Scientist: The target is an Arc family DNA-binding protein from an unclassified Methylobacterium.

Target sequence: MTDDAAAKRSKGRPRIYPGTEKRPTLTFRVRGGLHEQLKEAAEKNERSLSEEIEGRVAMSFEPSRDVEHREDEYERLLDYLGGKDRIWFLFIISNSFGAALDEIDPGRQNDIDWTKSSKKIDRLIDFMQSKMQEIVTLAASQDGRLAKSIARVYQGTRAHRAMRQKQVATENN

Starting minibinder: MKMTDEQMEFLLLALQIYYLNSPKSEKEYIAKIIDALIKKLRKSGFTDEELIRLIRETMSIVKND

Predicted complex (target, then binder):
């Protein structure tokens, strides 16, 4: 019989989705009446607030159900946000930092000043770059809408970056 | 393998999300990592205006009070 703290995150091997397969927790603050709106919707749908939020977030990743009939406005919104898959990708990569830190700074020794350790921040960047490329490659191997959306996040922002750099140069003249 | 400007922007956004979802006891540690990444971005040529824009984008995604 084994009580196994080592099985608790001992591998540091992240999954594509957040590092737990059960029910990971996401905590954030909301403004204004959003909390009230979510409570009212949860009551209407006869489910908990957490289930209501999870359902709405999951639904937001259904690209075929979004504002397709307003294509001009929809395309501008996607460009601004980097696409719905960019937000999903952000959460996946965000949850991979735990594994990266376990490898680079085991035990998360708070006495290490990351701003003075160019070597450690470079290792973190390299680790995360490899993780991002791995996920993009996996998505591309699925040959689906998700793969195209993720690839567009990397490639489609070239035009946005070029416009941003041109704007900066114009402001300096 | 060199990270592109877009990948650096994405990494900063993702790290800020990680910070916001981390336990209170870890926030100061992760904030130092964010500061280090920002310092690296400045060395790579990111302007303060670009960095502020990236921070605003994170706020619109996470919707902090």
């Amino acid at each position: 019989m084994t009580d196994d703290a080592a099985a608790k995150r001992s591998k540091g091997r992240p999954r594509i989705y957040p590092g737990t397969e059960k029910r990971p927790t996401l905590t954030f603050r909301v403004r204004g009446g959003l909390h009230e709106q979510l409570k009212e919707a949860a009551e209407k749908n006869e489910r908990s607030l957490s289930e209501e939020i999870e359902g709405r977030v999951a639904m937001s990743f259904e690209p075929s159900r979004d504002v397709e009939h307003r294509e001009d406005e929809y395309e501008r919104l996607l460009d601004y946000l980097g696409g719905k898959d960019r937000i999903w990708f952000l959460f996946i990569i965000s949850n991979s930092f735990g594994a990266a830190l376990d490898e680079i700074d085991p035990g998360r020794q708070n006495d290490i000043d990351w701003t003075k350790s160019s070597k450690k921040i470079d290792r973190l960047i390299d680790f995360m770059q490899s993780k991002m490329q791995e996920i993009v490659t996996l998505a591309a191997s699925q040959d689906g809408r998700l793969a195209k959306s993720i690839a567009r996040v990397y490639q489609g922002t070239r035009a946005h970056r070029a416009m941003r750099q041109k704007q900066v140069a114009t402001e300096n003249n | 393998m060199k990270m592109t400007d877009e990948q650096m922007e994405f990494l900063l956004l993702a790290l800020q999300i990680y910070y916001l979802n981390s336990p209170k006891s870890e926030k100061e540690y992760i904030a130092k990592i964010i500061d280090a990444l920002i310092k690296k971005l400045r060395k790579s040529g990111f302007t303060d205006e670009e960095l502020i824009r990236l921070i605003r984008e994170t706020m619109s995604i996470v919707k902090n009070d």

Colleague: The structures and every rise or fall in binding are computed, and no measurement confirms them.

Scientist: What does Lys40→Asn + Glu50→Ser do to the starting binder?

Colleague: Predicted binding is reduced. Binder Lys40, on helix 2, forms a salt bridge with the target's Asp122, and Glu50, on helix 3, forms one with its Arg164. The neutral replacements keep neither: Asn40 rests against target Ile121, and Ser50 only grazes target Tyr80. Losing these charge pairs probably matters, though their costs can't be separated. The starting design remains the reference.

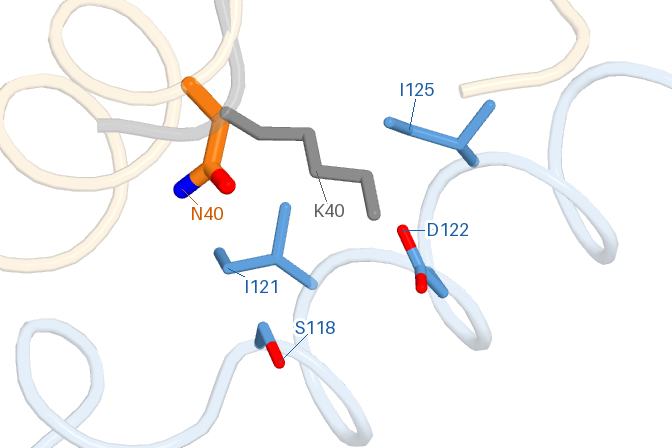
Lys40→Asn, with the old side chain in gray, the new one in orange, and target residues Ser118, Ile121, Asp122 and Ile125 in blue. Each close-up shows one of several predicted models, with close polar atoms joined by dashes; the text goes by what most predictions agree on, which may be fewer bonds.

Scientist: What about Ala14→Ser + Ala36→Gly?

Colleague: Predicted binding is essentially unchanged, so neither is kept. On helix 1, Ser14 is small enough to preserve alanine's fit against the target's Ile93 and Ser94, including the backbone hydrogen bond to Ser94. On helix 2, Gly36 gives up most of alanine's contact with target Trp114, Thr115 and Ile121, apparently at little cost.

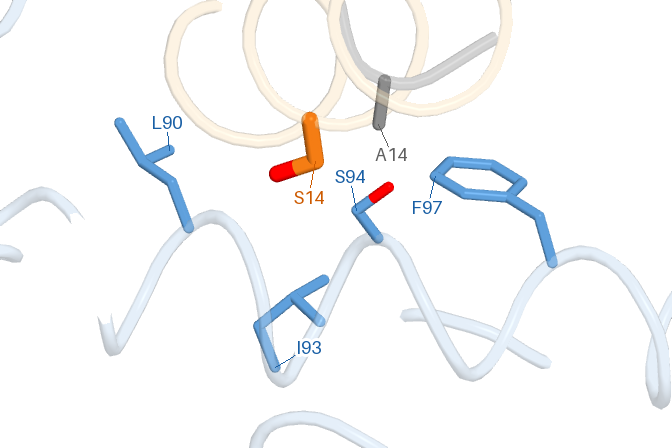
Ala14→Ser beside target Leu90, Ile93, Ser94 and Phe97.

Scientist: And Lys2→Tyr + Ala36→Glu + Glu57→Lys?

Colleague: Computed binding goes down sharply. Glu36 puts a larger, charged group in a mostly nonpolar spot and loses the target's Trp114. Tyr2 gains a backbone hydrogen bond with target Gln129 and Lys57 meets target Tyr80, but the binder moves, and its Met3 and Met8 leave target Ile125. Glu36 is a plausible cause, though it isn't isolated.

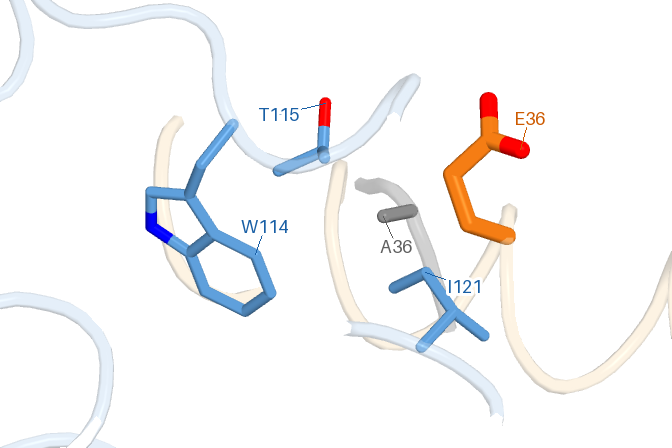
Ala36→Glu near target Trp114, Thr115 and Ile121.

Scientist: How does Tyr18→Leu + Lys40→Ser fare?

Colleague: Predicted binding is greatly reduced, and the binder can't be placed reliably. In the reference, Tyr18 on helix 1 lies against the target's Phe97 and Gly98 and has a backbone hydrogen bond with Ser94. Leucine lacks that broad, flat ring, and serine lacks the charge to pair with target Asp122. Either loss could contribute.

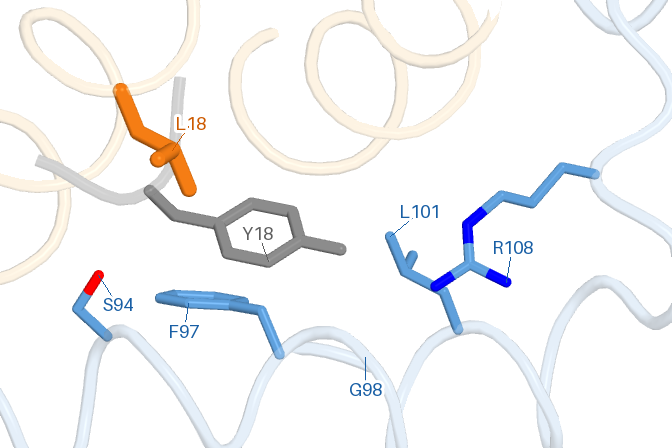
Tyr18→Leu, overlaid on the reference pose, with target Ser94, Phe97, Gly98 and Leu101.

Scientist: What happens with Ala36→Gly + Ser60→Ile + Lys63→Arg?

Colleague: Computed binding stays about level, and the reference stands. Gly36 again only brushes the target's Trp114, Thr115 and Ile121. Positions 60 and 63, on helix 3, make no lasting contact before or after, so their new side chains have little to act on here.

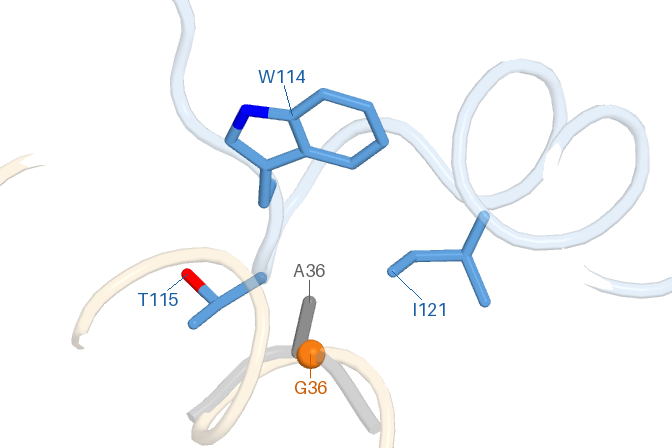
Ala36→Gly with target Trp114, Thr115 and Ile121, the old binder overlaid on the new pose.

Scientist: And Leu11→Ser + Tyr18→Lys + Lys32→His?

Colleague: Computed binding goes down steeply, with no trustworthy placement of the binder. Leu11 on helix 1 normally nestles among the target's Phe97, Ile125 and Met128. A small polar serine there and a charged lysine in place of Tyr18 would both suit that hydrophobic surface poorly. Lys32 only skims the target loop around Trp114, so its replacement seems less likely to matter.

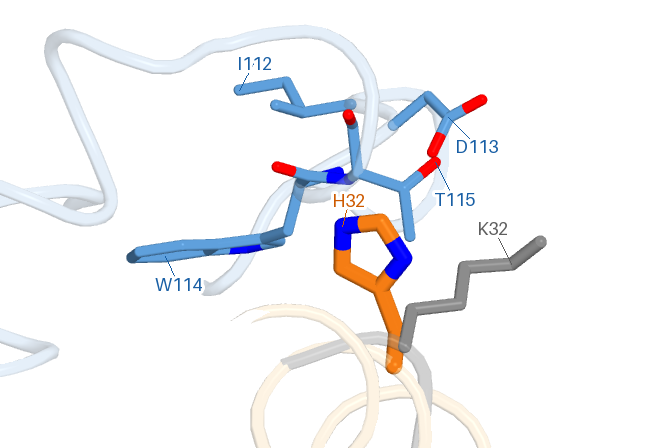
Lys32→His, overlaid on the reference pose, beside target Ile112, Asp113, Trp114 and Thr115.

Scientist: What comes of Phe10→Val + Leu11→Trp + Ala14→Phe?

Colleague: Predicted binding is heavily reduced, and the binder docks differently. Phe10 spans the target's Arg86, Phe89, Leu90, Ile93 and Met132, whereas valine keeps only Met132. Trp11 abandons leucine's partners for Met132 too, and Phe14 loses the hydrogen bond to target Ser94. All these side chains are hydrophobic, which suggests that shape matters as well.

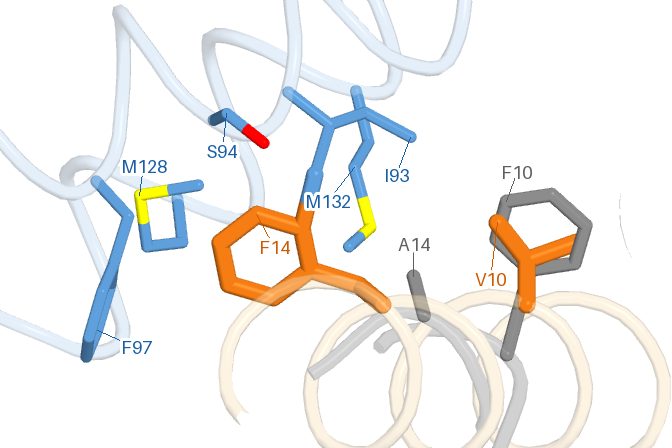
Ala14→Phe and Phe10→Val with target Ile93, Ser94, Phe97, Met128 and Met132.

Scientist: How about Gln7→Arg + Glu49→Asp?

Colleague: Computed binding goes down. Gln7 on helix 1 leans on the target's Tyr154, while Arg7 finds no stable partner. Asp49 escapes the likely repulsion between Glu49 and target Glu171, but the binder adopts another pose altogether, which these local changes don't readily explain.

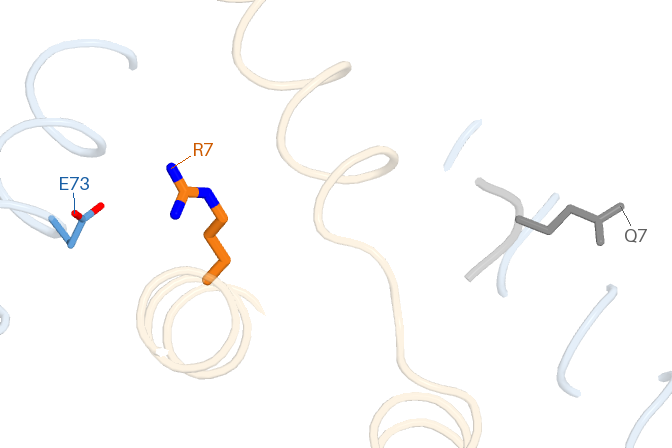
Gln7→Arg with target Glu73, the old binder overlaid on the new pose.

Scientist: What does Met1→Ser + Ser60→Ile + Asp65→Asn give?

Colleague: Predicted binding is improved, and this variant becomes the reference. The binder's C-terminal end now engages the target. Ile60 lies against target Glu73 and Tyr74, while neutral Asn65 hydrogen-bonds to Tyr74, touches Phe91 and makes a backbone hydrogen bond with Arg158. Position 1 stays marginal. Ile60 made no lasting contact in its earlier variant, so it may need Asn65 to anchor this end, although no mutation is isolated.

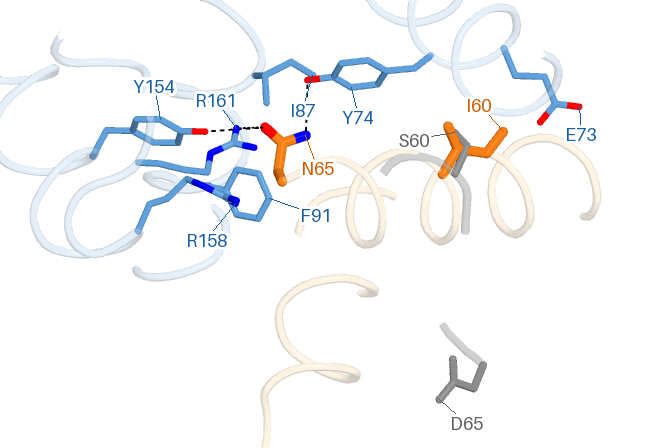
Asp65→Asn and Ser60→Ile with target Glu73, Tyr74, Phe91 and Arg158.

Scientist: From there, what about Glu9→Leu + Asn65→His?

Colleague: Predicted binding is reduced. Leu9 touches the target's Tyr80 but can't hydrogen-bond to it as Glu9 does. His65 sits against target Ile87 and Phe91 without asparagine's bonds to Tyr74 and Arg158, and binder Ile60 and Asn64 also leave Tyr74. The new packing apparently doesn't repay those losses.

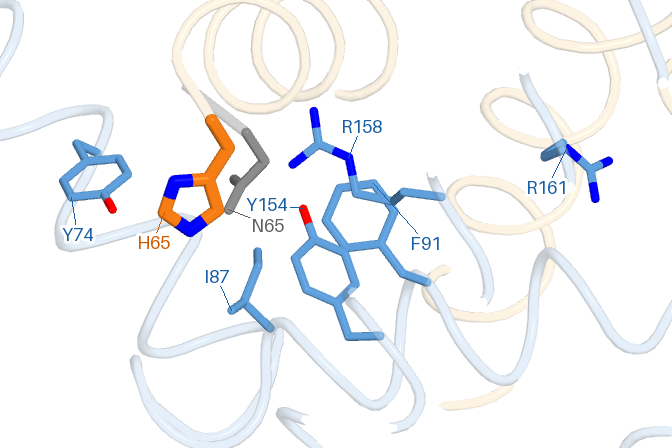
Asn65→His among target Tyr74, Ile87, Phe91 and Arg158.

Scientist: And Ile17→Met + Glu57→Met?

Colleague: There is no real change in predicted binding, so neither carries forward. Met17 on helix 1 covers the same target residues as isoleucine, namely Leu90, Phe91 and Ser94, as suits another hydrophobic chain of similar size. Met57 keeps target Leu77 and also reaches Glu73, with no net benefit for the pair.

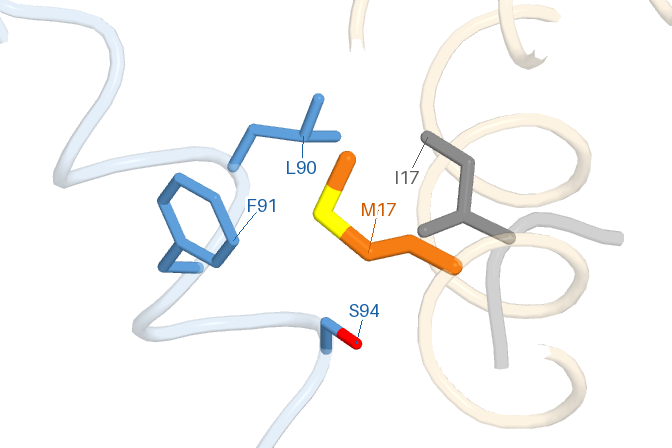
Ile17→Met against target Leu90, Phe91 and Ser94.

Scientist: What is the effect of Tyr29→Leu + Ile33→Leu?

Colleague: Computed binding goes down. Tyr29 on helix 2 hydrogen-bonds to the target's Asp105 and Trp114 and lies against Arg108 and Trp114. Leucine has neither the hydroxyl nor the ring, and hardly reaches this loop. Leu33 keeps target Trp114 but trades Leu101 for Leu124. The weaker hold on the loop is the likelier cause.

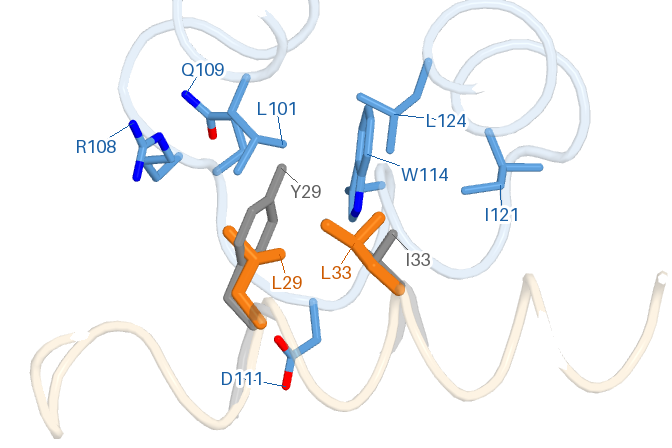
Tyr29→Leu and Ile33→Leu with target Leu101, Arg108, Trp114 and Leu124.

Scientist: How does Ser1→Gly + Phe10→Tyr + Ile60→Ala come out?

Colleague: Predicted binding is reduced. Tyr10 gains a hydrogen bond to the target's Arg86 but loses Leu81, Ile93 and Met132, perhaps because its hydroxyl draws the ring toward a polar partner. Ala60 is too short to keep isoleucine's contact with target Glu73 and Tyr74. Position 1 has little contact to lose, so the other two look more important.

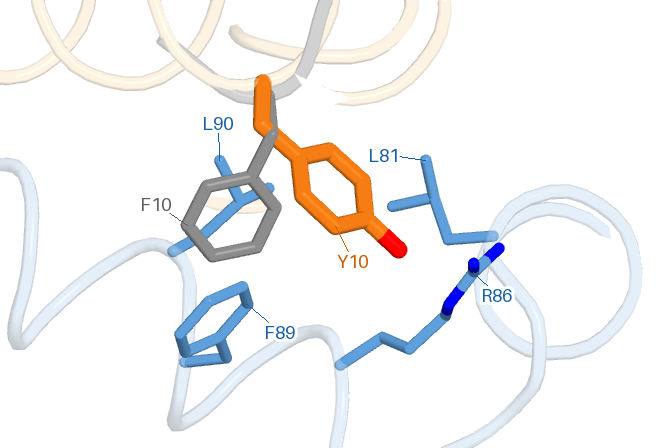
Phe10→Tyr beside target Leu81, Arg86, Phe89 and Leu90.

Scientist: What about Glu57→Ile + Lys63→Arg?

Colleague: Computed binding goes up, making this the new reference. Ile57 meets the target's Leu77 as glutamate did, now as a nonpolar partner. Arg63 lies along target Arg70, which lysine only grazed; arginines can stack despite their like charges. Still, Met57 also removed the charge and Arg63 appeared before, each in a variant with no gain. The branched shape of isoleucine or the surrounding mutations may matter, but the contacts don't settle it.

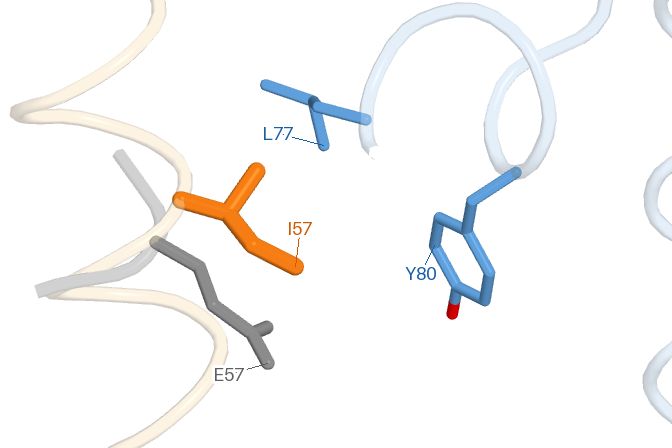
Ile57 replacing Glu57 beside target Leu77 and Tyr80.

Scientist: And Asp5→Phe + Asn64→Leu?

Colleague: Predicted binding is reduced. Position 5 stays clear of the target, so phenylalanine probably just leaves a hydrophobic ring exposed. Leu64 keeps target Tyr74 and adds Arg70, but binder Met8 and Lys40 lose contact with target Ile125, and Ile61 with target Ile87. Why those contacts go is unclear.

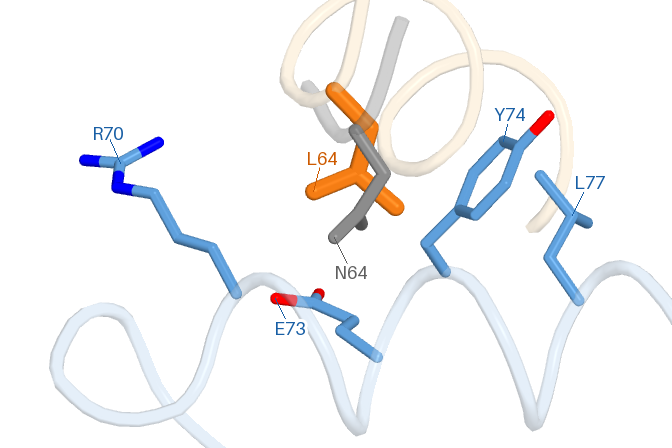
Asn64→Leu near target Arg70, Glu73, Tyr74 and Leu77.

Scientist: What happens with Tyr29→Phe + Leu37→His + Arg56→Lys?

Colleague: Computed binding goes down a long way. Phe29 keeps a ring against the target's Trp114 but loses the hydrogen bonds to it and Asp105. The more polar His37 scarcely reaches target Ile125, and Lys56 drops arginine's salt bridge with target Glu73. Binder Met3, Met8 and Leu11 also leave Ile125 as Ile33 moves onto it, so the damage seems widely spread.

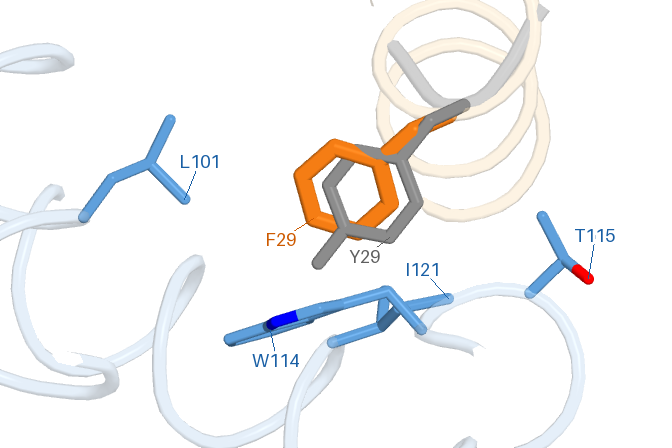
Tyr29→Phe with target Leu101, Trp114, Thr115 and Ile121.

Scientist: How about Lys2→Pro + Glu9→Phe?

Colleague: Predicted binding is sharply reduced. Pro2, like lysine, only brushes the target's Gln129. Phe9 makes fuller contact with target Tyr80 than glutamate does, but the binder shifts and its Phe10 loses target Met132. That may contribute, though the contacts hardly account for so large a drop.

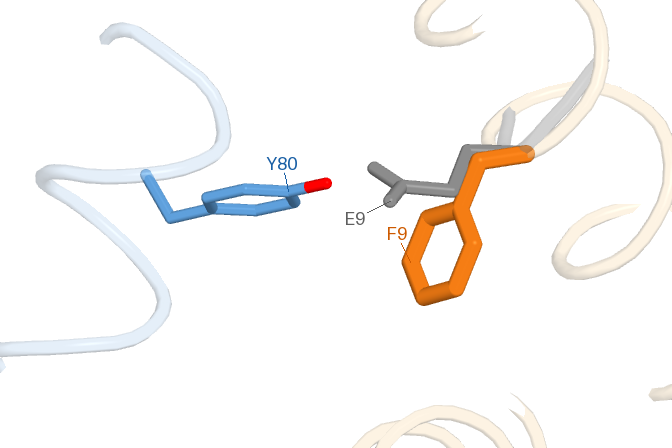
Glu9→Phe next to target Tyr80.

Scientist: Which design comes out best overall?

Colleague: The one carrying Met1→Ser + Glu57→Ile + Ser60→Ile + Lys63→Arg + Asp65→Asn. Its predicted binding is improved over the start, and its interface is modelled with confidence.

Final sequence: SKMTDEQMEFLLLALQIYYLNSPKSEKEYIAKIIDALIKKLRKSGFTDEELIRLIRITMIIVRNN

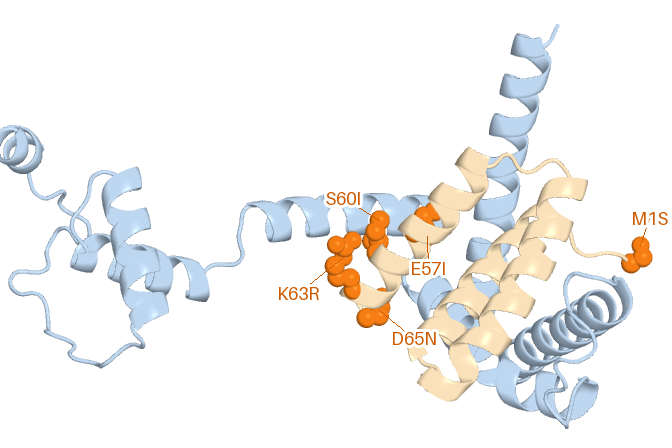
The final complex, with the target in pale blue, the binder in pale orange and side chains that differ from the start as orange spheres.

Scientist: So what does this target want from a binder?

Colleague: The predictions favor a closely fitted hydrophobic helix 1 against the target's stretch from Phe89 to Gly98 and its Ile125, Met128 and Met132. That means Phe10, Leu11, a small residue at 14, isoleucine or methionine at 17, and the ring of Tyr18. On helix 2, they favor Tyr29 for hydrogen bonds to target Asp105 and Trp114, nonpolar Ile33 and Leu37, a small residue at 36, and Lys40 opposite target Asp122.

The predicted gains come with changes around helix 3. There, Ile57, Ile60 and Ile61 cover target Leu77 and its neighbors, Arg56 pairs with target Glu73, Arg63 lies along target Arg70, and Asn65 hydrogen-bonds to target Tyr74.

Because mutations come in groups, single preferences are inferences. Still, the predictions argue against bulk at 14, charge at 18 or 36, polar residues at 11 or 37, and giving up hydrogen bonds or the Lys40 salt bridge. Hydrophobic replacements at 5, 9 and 64 appear only in variants with reduced predicted binding, so extra nonpolar surface seems useful only where it fits.